The target is a phage tail assembly protein from Archaea, or possibly one domain of it: MPLKLQGVLSDKITINDYTFEVKGLSRLKAYEYLKKVQEMKLQSEDKVNVDTVCELENWLVDQAISDEKGRQLVKDLPRNEFDQVINLIFKLSGLELTPESKNS

The starting design is a 65-residue minibinder: QEMPFVALFPTEEDREAARALWRLVDAGAGEEEVRRAFEEFARRVGTGRANLFYHFLLALRRRRQ

Structure prediction before any mutation:
Amino acid sequence: MPLKLQGVLSDKITINDYTFEVKGLSRLKAYEYLKKVQEMKLQSEDKVNVDTVCELENWLVDQAISDEKGRQLVKDLPRNEFDQVINLIFKLSGLELTPESKNS
Amino acid sequence: QEMPFVALFPTEEDREAARALWRLVDAGAGEEEVRRAFEEFARRVGTGRANLFYHFLLALRRRRQ
């Protein structure tokens, strides 16, 4: 019986009566995210700032949401709601880290 | 010297929670202790930002302790 795979996980969210899909990052995109985090570490000579973090968050949204209107709606959310979308992206991507469930 | 990422959190209480998590991760503390600190931090700043910060702490960790 051949191996059956689902591909990236996805979910739908609704903002202002507009519903669109949010997808988890592929393995390659998740590696790219982690490399961007490493690049922030290398800039630790006082260069990590709000713009750097914001750019990484927007990059995550751009990777996870193919719907252009959806991306704009998410980027315009208040911080607490935007944070929920970011965490959803991490959850769908296998990047939600809970120290109890992982040993690496 | 304050890590720049910590300085981005708006209140001193948030920053202290971030420092507490940072110290535990850097020291290689047990999973349960790190989890409790993470959950406390996430309640303050939101789970999304808390996860992003945690990814950064893992990247920053020099280890070899």

The site combines helical target residues, including Tyr33, Val37, Val53, Glu57, Asp83 and Phe90, with loop residues such as Met40, Val48 and Leu97. The binder meets it mainly through helix 4 and helix 1. All structures and outcomes here come from computation, with nothing measured experimentally. Each round is compared with the parent, the best design up to that point.

Round 1 tests A59L, which comes out behind in the prediction. The binder's Ala59, in helix 4, rests against target Gln38, whereas the leucine variant has no reliable docked structure. There may be too little room for a branched side chain.

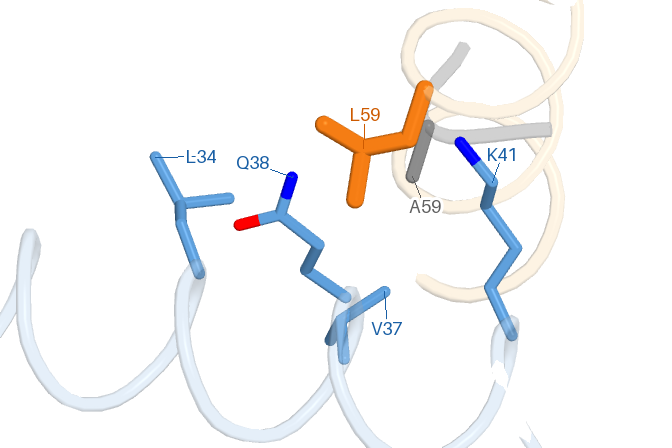
A59L near target Leu34, Val37, Gln38 and Lys41, with the old side chain gray, the new one orange and target residues blue. Each close-up shows one of several predicted models, with close polar atoms joined by dashes; the discussion ignores those that don't recur across predictions.

In round 2, F56Y is predicted to stabilize the complex greatly. This helix 4 ring keeps its contacts with target Val37 and Met40 and trades Lys41 for Leu42. Binder Pro4 also reaches target Leu42, binder Leu8 gains target Val48 and binder His55 gains target Leu34, while binder Leu60 leaves target Lys41. No hydrogen bond appears for the new hydroxyl, so the benefit probably comes from resettled hydrophobic packing. This variant becomes the parent.

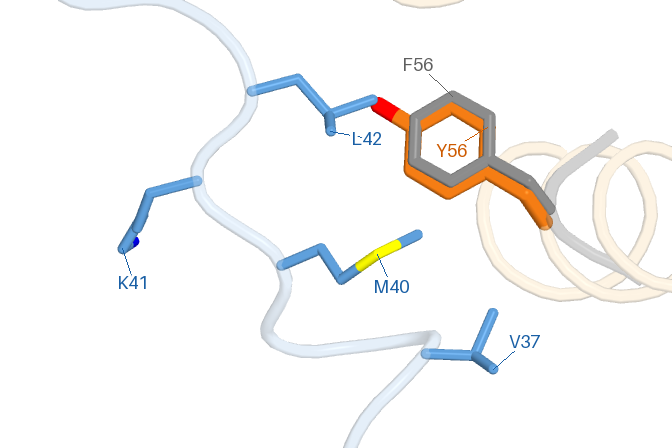
F56Y with target Val37, Met40, Lys41 and Leu42.

Round 3 brings G48L, and computed binding drops sharply. The binder's Gly48, near the start of helix 4, hydrogen-bonds through its backbone to target Asp83. With leucine, the complex cannot be modelled with confidence, suggesting that this close approach leaves no space for a side chain.

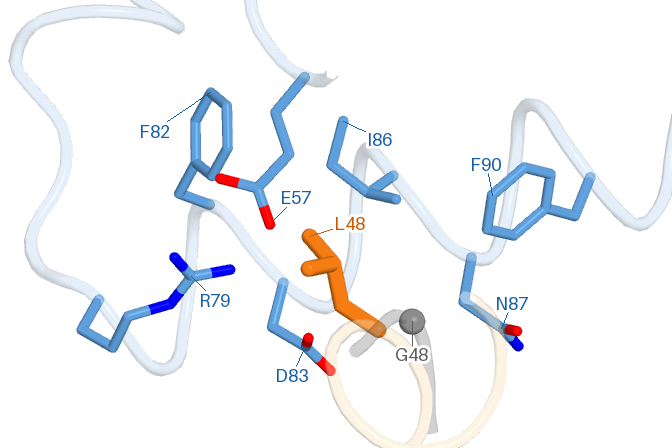
G48L laid onto the parent's pose, near target Asp83, Ile86, Asn87 and Phe90.

The calculation strongly disfavors Y54H in round 4. Both rings touch target Leu97 from helix 4, but histidine is smaller and more polar and may cover it less well. Some contacts form elsewhere, yet the binder loses its Arg49 salt bridge to target Glu57, its Pro4 contact with target Leu42 and its Arg63 hydrogen bond to the target's Gln38 backbone.

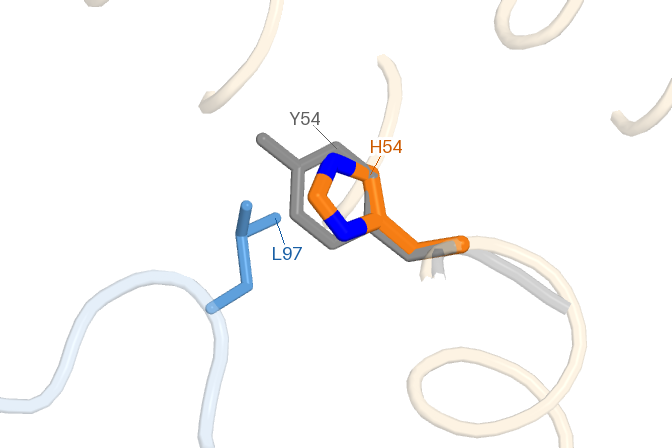
Y54H beside target Leu97.

Round 5 combines P4E+L8E+H55F+A59L and comes out far behind in the prediction, without a dependable pose. The glutamates put charge where helix 1 meets target Leu42, Val48 and Val50. Phenylalanine cannot make the hydrogen bonds that binder His55 forms with target Tyr33 and the Leu95 backbone, and A59L was already disfavored alone. No single mutation can be assigned the blame.

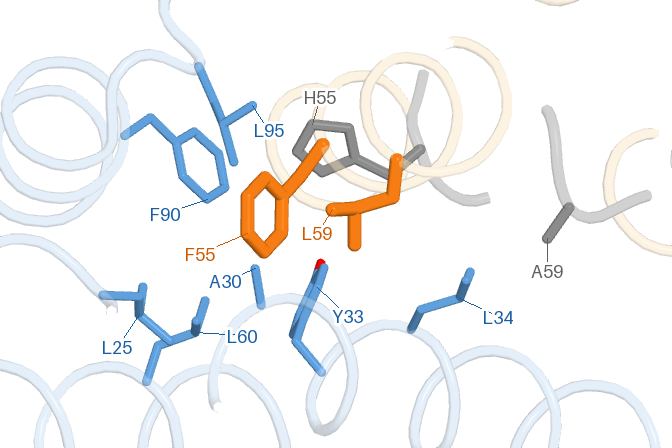
H55F and A59L near target Tyr33, Leu34, Phe90 and Leu95.

L8N, in round 6, is predicted to be highly deleterious. The binder's Leu8 lies against target Val48 and Val50, and asparagine retains only Val50. The more distant contacts lost in round 4 disappear again. A polar amide seems a poor match for these valines.

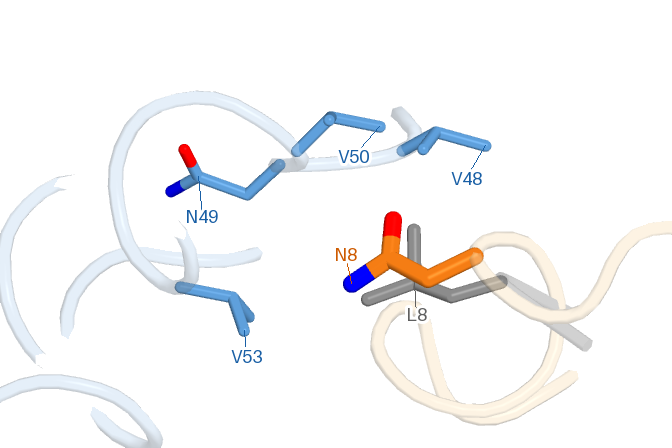
L8N with target Val48, Asn49, Val50 and Val53.

Round 7 tries R49Y, which is predicted to destabilize the complex severely. The binder's Arg49, in helix 4, forms a salt bridge with target Glu57 and a backbone hydrogen bond to Asp83, but also sits near the target's positively charged Arg79. Tyrosine yields no trustworthy pose. Either the missing charge or the rigid ring could be responsible.

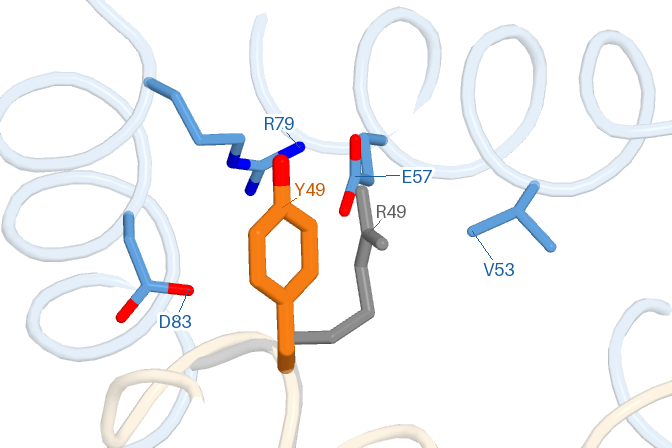
R49Y laid onto the parent's pose, near target Val53, Glu57, Arg79 and Asp83.

With P4Y in round 8, computed binding goes down. In helix 1, tyrosine keeps proline's contacts with target Leu42 and Gln43 and adds Val48, while binder Leu8 gains target Val53. These added contacts do not explain the decline, though proline's rigidity may help shape the start of the helix.

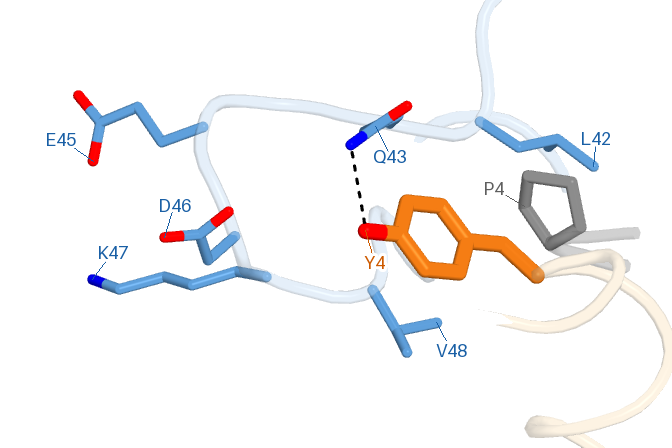
P4Y with target Leu42, Gln43 and Val48.

Round 9, E31G+G48R+N51H+Y56R, is heavily disfavored by the calculation and gives no convincing complex. Binder Glu31 has no steady target contact, but the other positions all do. Arginines replace the closely fitted glycine and the ring on the hydrophobic patch, while histidine replaces the binder's Asn51, which hydrogen-bonds to target Asn87 and the Leu97 backbone. Their effects cannot be separated.

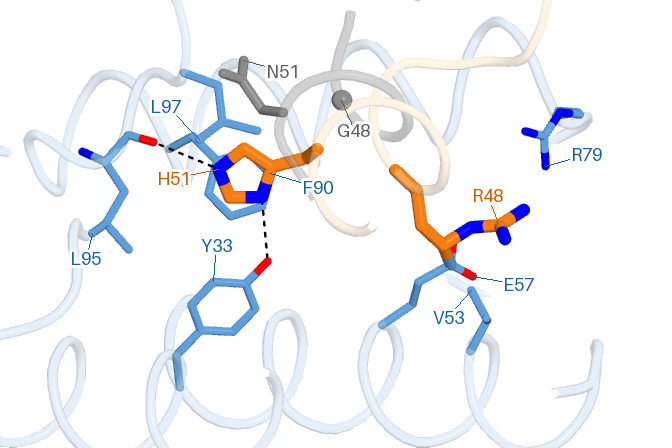
G48R and N51H near target Tyr33, Glu57, Arg79, Phe90 and Leu97.

In round 10, Y56M falls far behind in the prediction. The binder's Tyr56 covers target Val37, Met40 and Leu42, but with methionine the docking becomes uncertain. Since phenylalanine also supported a pose, a broad aromatic face appears to matter more than hydrophobicity alone.

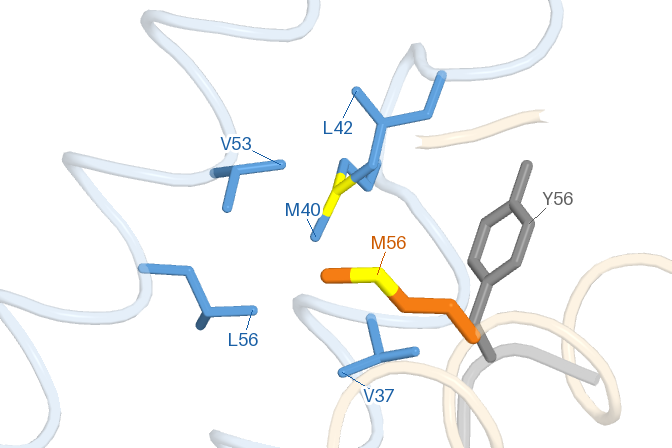
Y56M with target Val37, Met40 and Leu42.

Computed binding falls steeply with G48S in round 11. Like leucine, serine leaves no reliable pose where glycine bonded to target Asp83. That even a small polar side chain has this effect suggests a need for glycine's size or backbone freedom.

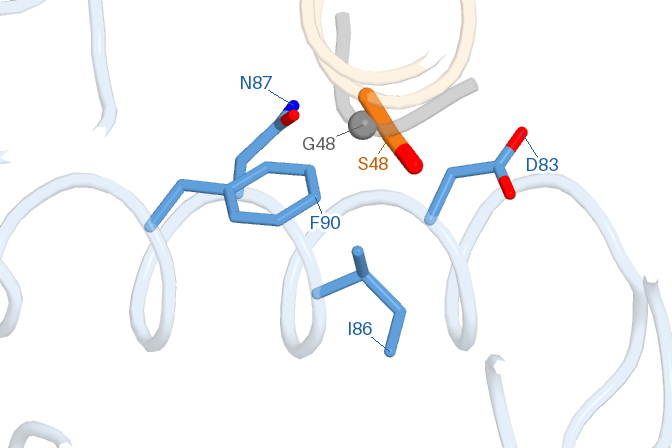
G48S near target Asp83, Ile86, Asn87 and Phe90.

Round 12 introduces F38H, predicted to be strongly destabilizing. From helix 3, both the old and new rings touch target Leu97, although the salt bridge between binder Arg49 and target Glu57 is lost. As with Y54H, a more polar ring may suit this leucine poorly, or may disturb the binder's own packing.

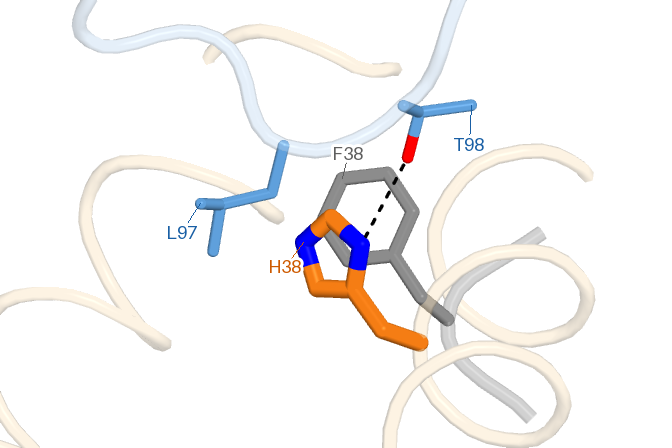
F38H beside target Leu97 and Thr98.

R49M, in round 13, is favored by the calculation. Methionine keeps the backbone hydrogen bond to target Asp83, while both the salt bridge to Glu57 and the repulsion from Arg79 disappear. The salt bridge is evidently dispensable in the model, so round 7 more likely reflects tyrosine's shape. A flexible, neutral chain seems to fit between these opposite charges. This variant is the new parent.

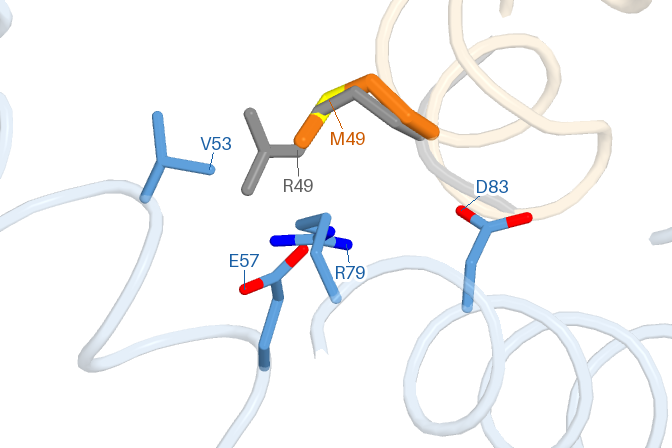
R49M with target Val53, Glu57, Arg79 and Asp83.

Round 14 makes M49H, and the prediction puts it far behind. Histidine keeps the backbone bond, adds hydrogen bonds to target Glu57 and Asp83, and lies against Arg79. However, binder Asn51 loses its hydrogen bond to target Asn87. Together with the tyrosine result, this suggests that a ring here unsettles helix 4, even when it finds polar partners.

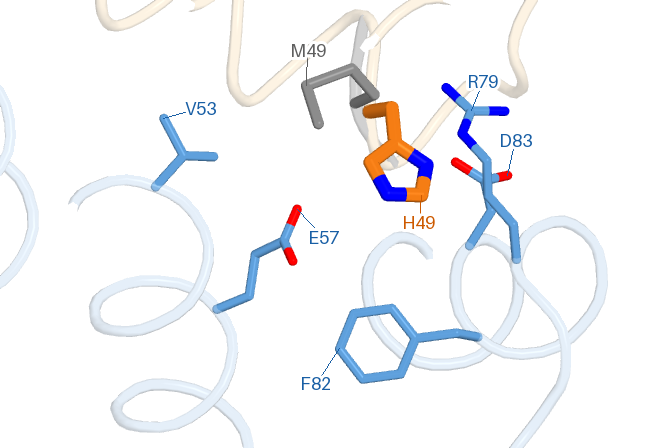
M49H with target Glu57, Arg79, Phe82 and Asp83.

E31R is predicted to be neutral in round 15, and the parent stays. The helix 3 glutamate only grazes target Ser101, whereas arginine reaches Pro99. Charge reversal probably matters little at this edge of the interface.

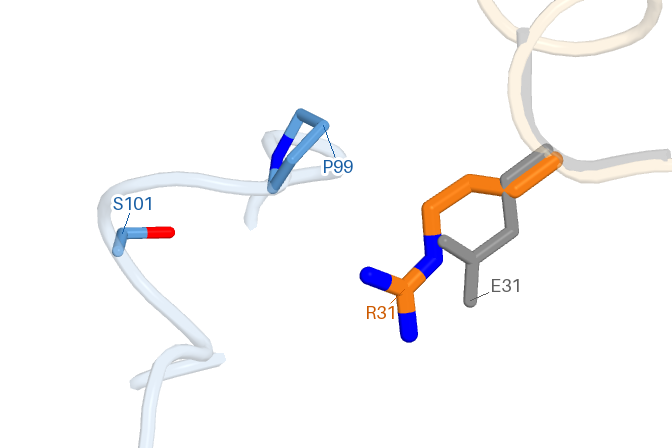
E31R near target Pro99 and Ser101.

In round 16, R35K leaves computed binding essentially unchanged and is not kept. The binder's Arg35, also in helix 3, rests on target Pro99, which lysine merely brushes. That contact appears to contribute little.

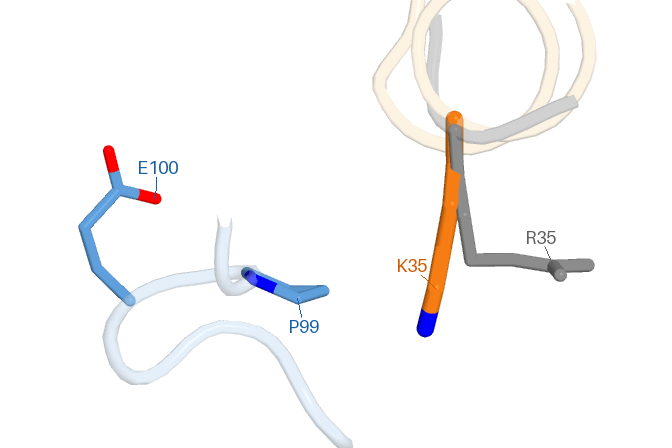
R35K near target Pro99 and Glu100.

Round 17 tests N51M, which comes out level in the prediction. Methionine gives up the hydrogen bonds to target Asn87 and the Leu97 backbone, but stays against Phe90 and Glu96 and adds packing with Leu97. Binder Pro4 and Arg35 lose contact with target Val48 and Pro99, respectively. Hydrophobic contact may offset the missing bonds, and the parent retains asparagine.

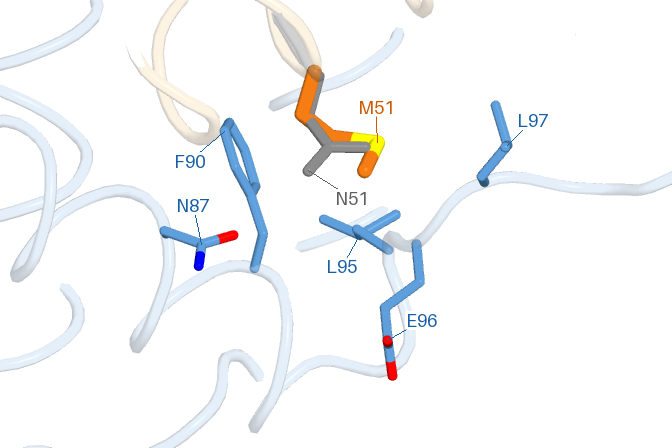
N51M with target Asn87, Phe90, Glu96 and Leu97.

The calculation strongly disfavors L8P in round 18. Proline touches target Val53 in place of Val48 and Val50. Binder Ala7 picks up target Val50, but binder Pro4 loses target Leu42, Gln43 and Val48. Proline probably distorts helix 1 and, like asparagine, cannot reproduce leucine's coverage of the valines.

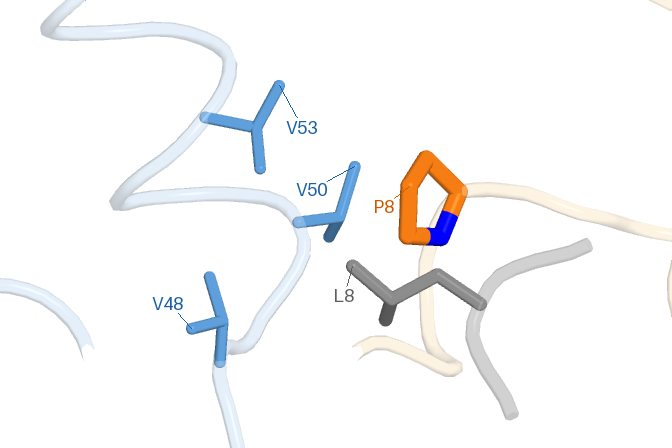
L8P with target Val48, Val50 and Val53.

Round 19 combines A7K+E31R+T47S+L58E and is predicted to be beneficial. Binder Lys7 lies against target Val48, which alanine hardly reached, and binder Ser47 preserves threonine's backbone bond to target Asp83 and contact with Asn87. Binder Arg31 only skims target Glu100, and position 58 has no steady target contact before or after. Binder His55 also gains packing with target Val37. E31R was neutral alone, but the gain cannot be traced to any one mutation, and all four are kept.

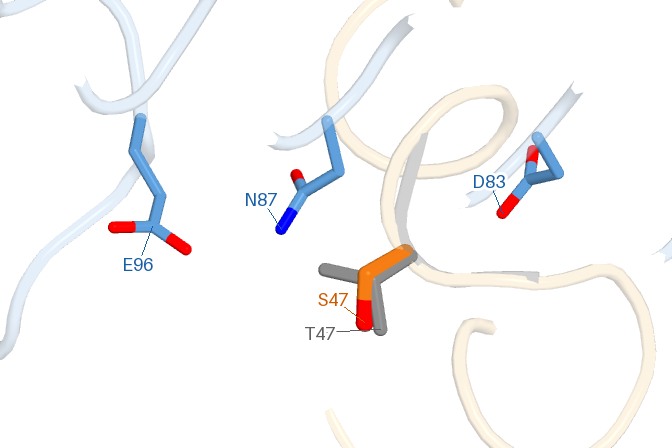
T47S near target Asp83, Asn87 and Glu96.

The best design carries A7K+E31R+T47S+R49M+F56Y+L58E, has a confidently modelled interface and comes out far ahead of the start in the prediction: QEMPFVKLFPTEEDREAARALWRLVDAGAGREEVRRAFEEFARRVGSGMANLFYHYLEALRRRRQ

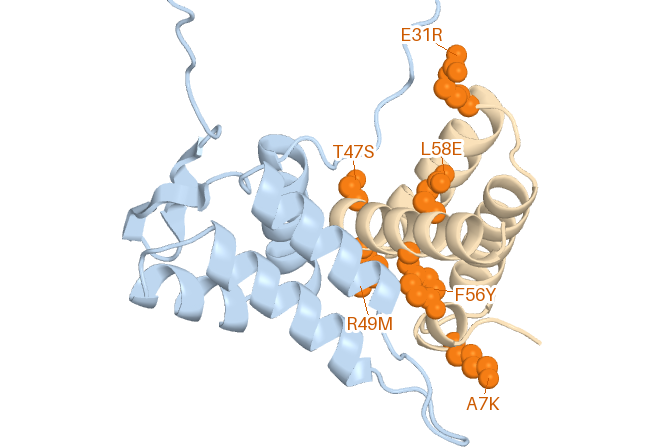
The whole final complex, with the target pale blue, the binder pale orange and side chains that differ from the start as orange spheres.

For this target, the predictions favor a binder whose helix 4 begins with backbone hydrogen bonds from positions 47 to 49 to target Asp83. They favor glycine at binder position 48 and flexible, neutral methionine at 49. Farther along, they prefer tyrosine at 56 against target Val37, Met40 and Leu42, and small alanine at 59. Binder His55 bonds to target Tyr33 and the Leu95 backbone, though it was never changed alone.

On either side, the predictions favor binder Phe38 and Tyr54 against target Leu97, Leu8 against the target's valines, and proline over tyrosine at position 4. Binder position 51 accepts asparagine or methionine, and the peripheral positions 31 and 35 tolerate the swaps tried. The changes to avoid, according to the calculations, are a side chain at 48, a ring at 49, loss of the ring at 56, extra bulk at 59, histidine at 38 or 54, and a polar residue or proline at 8.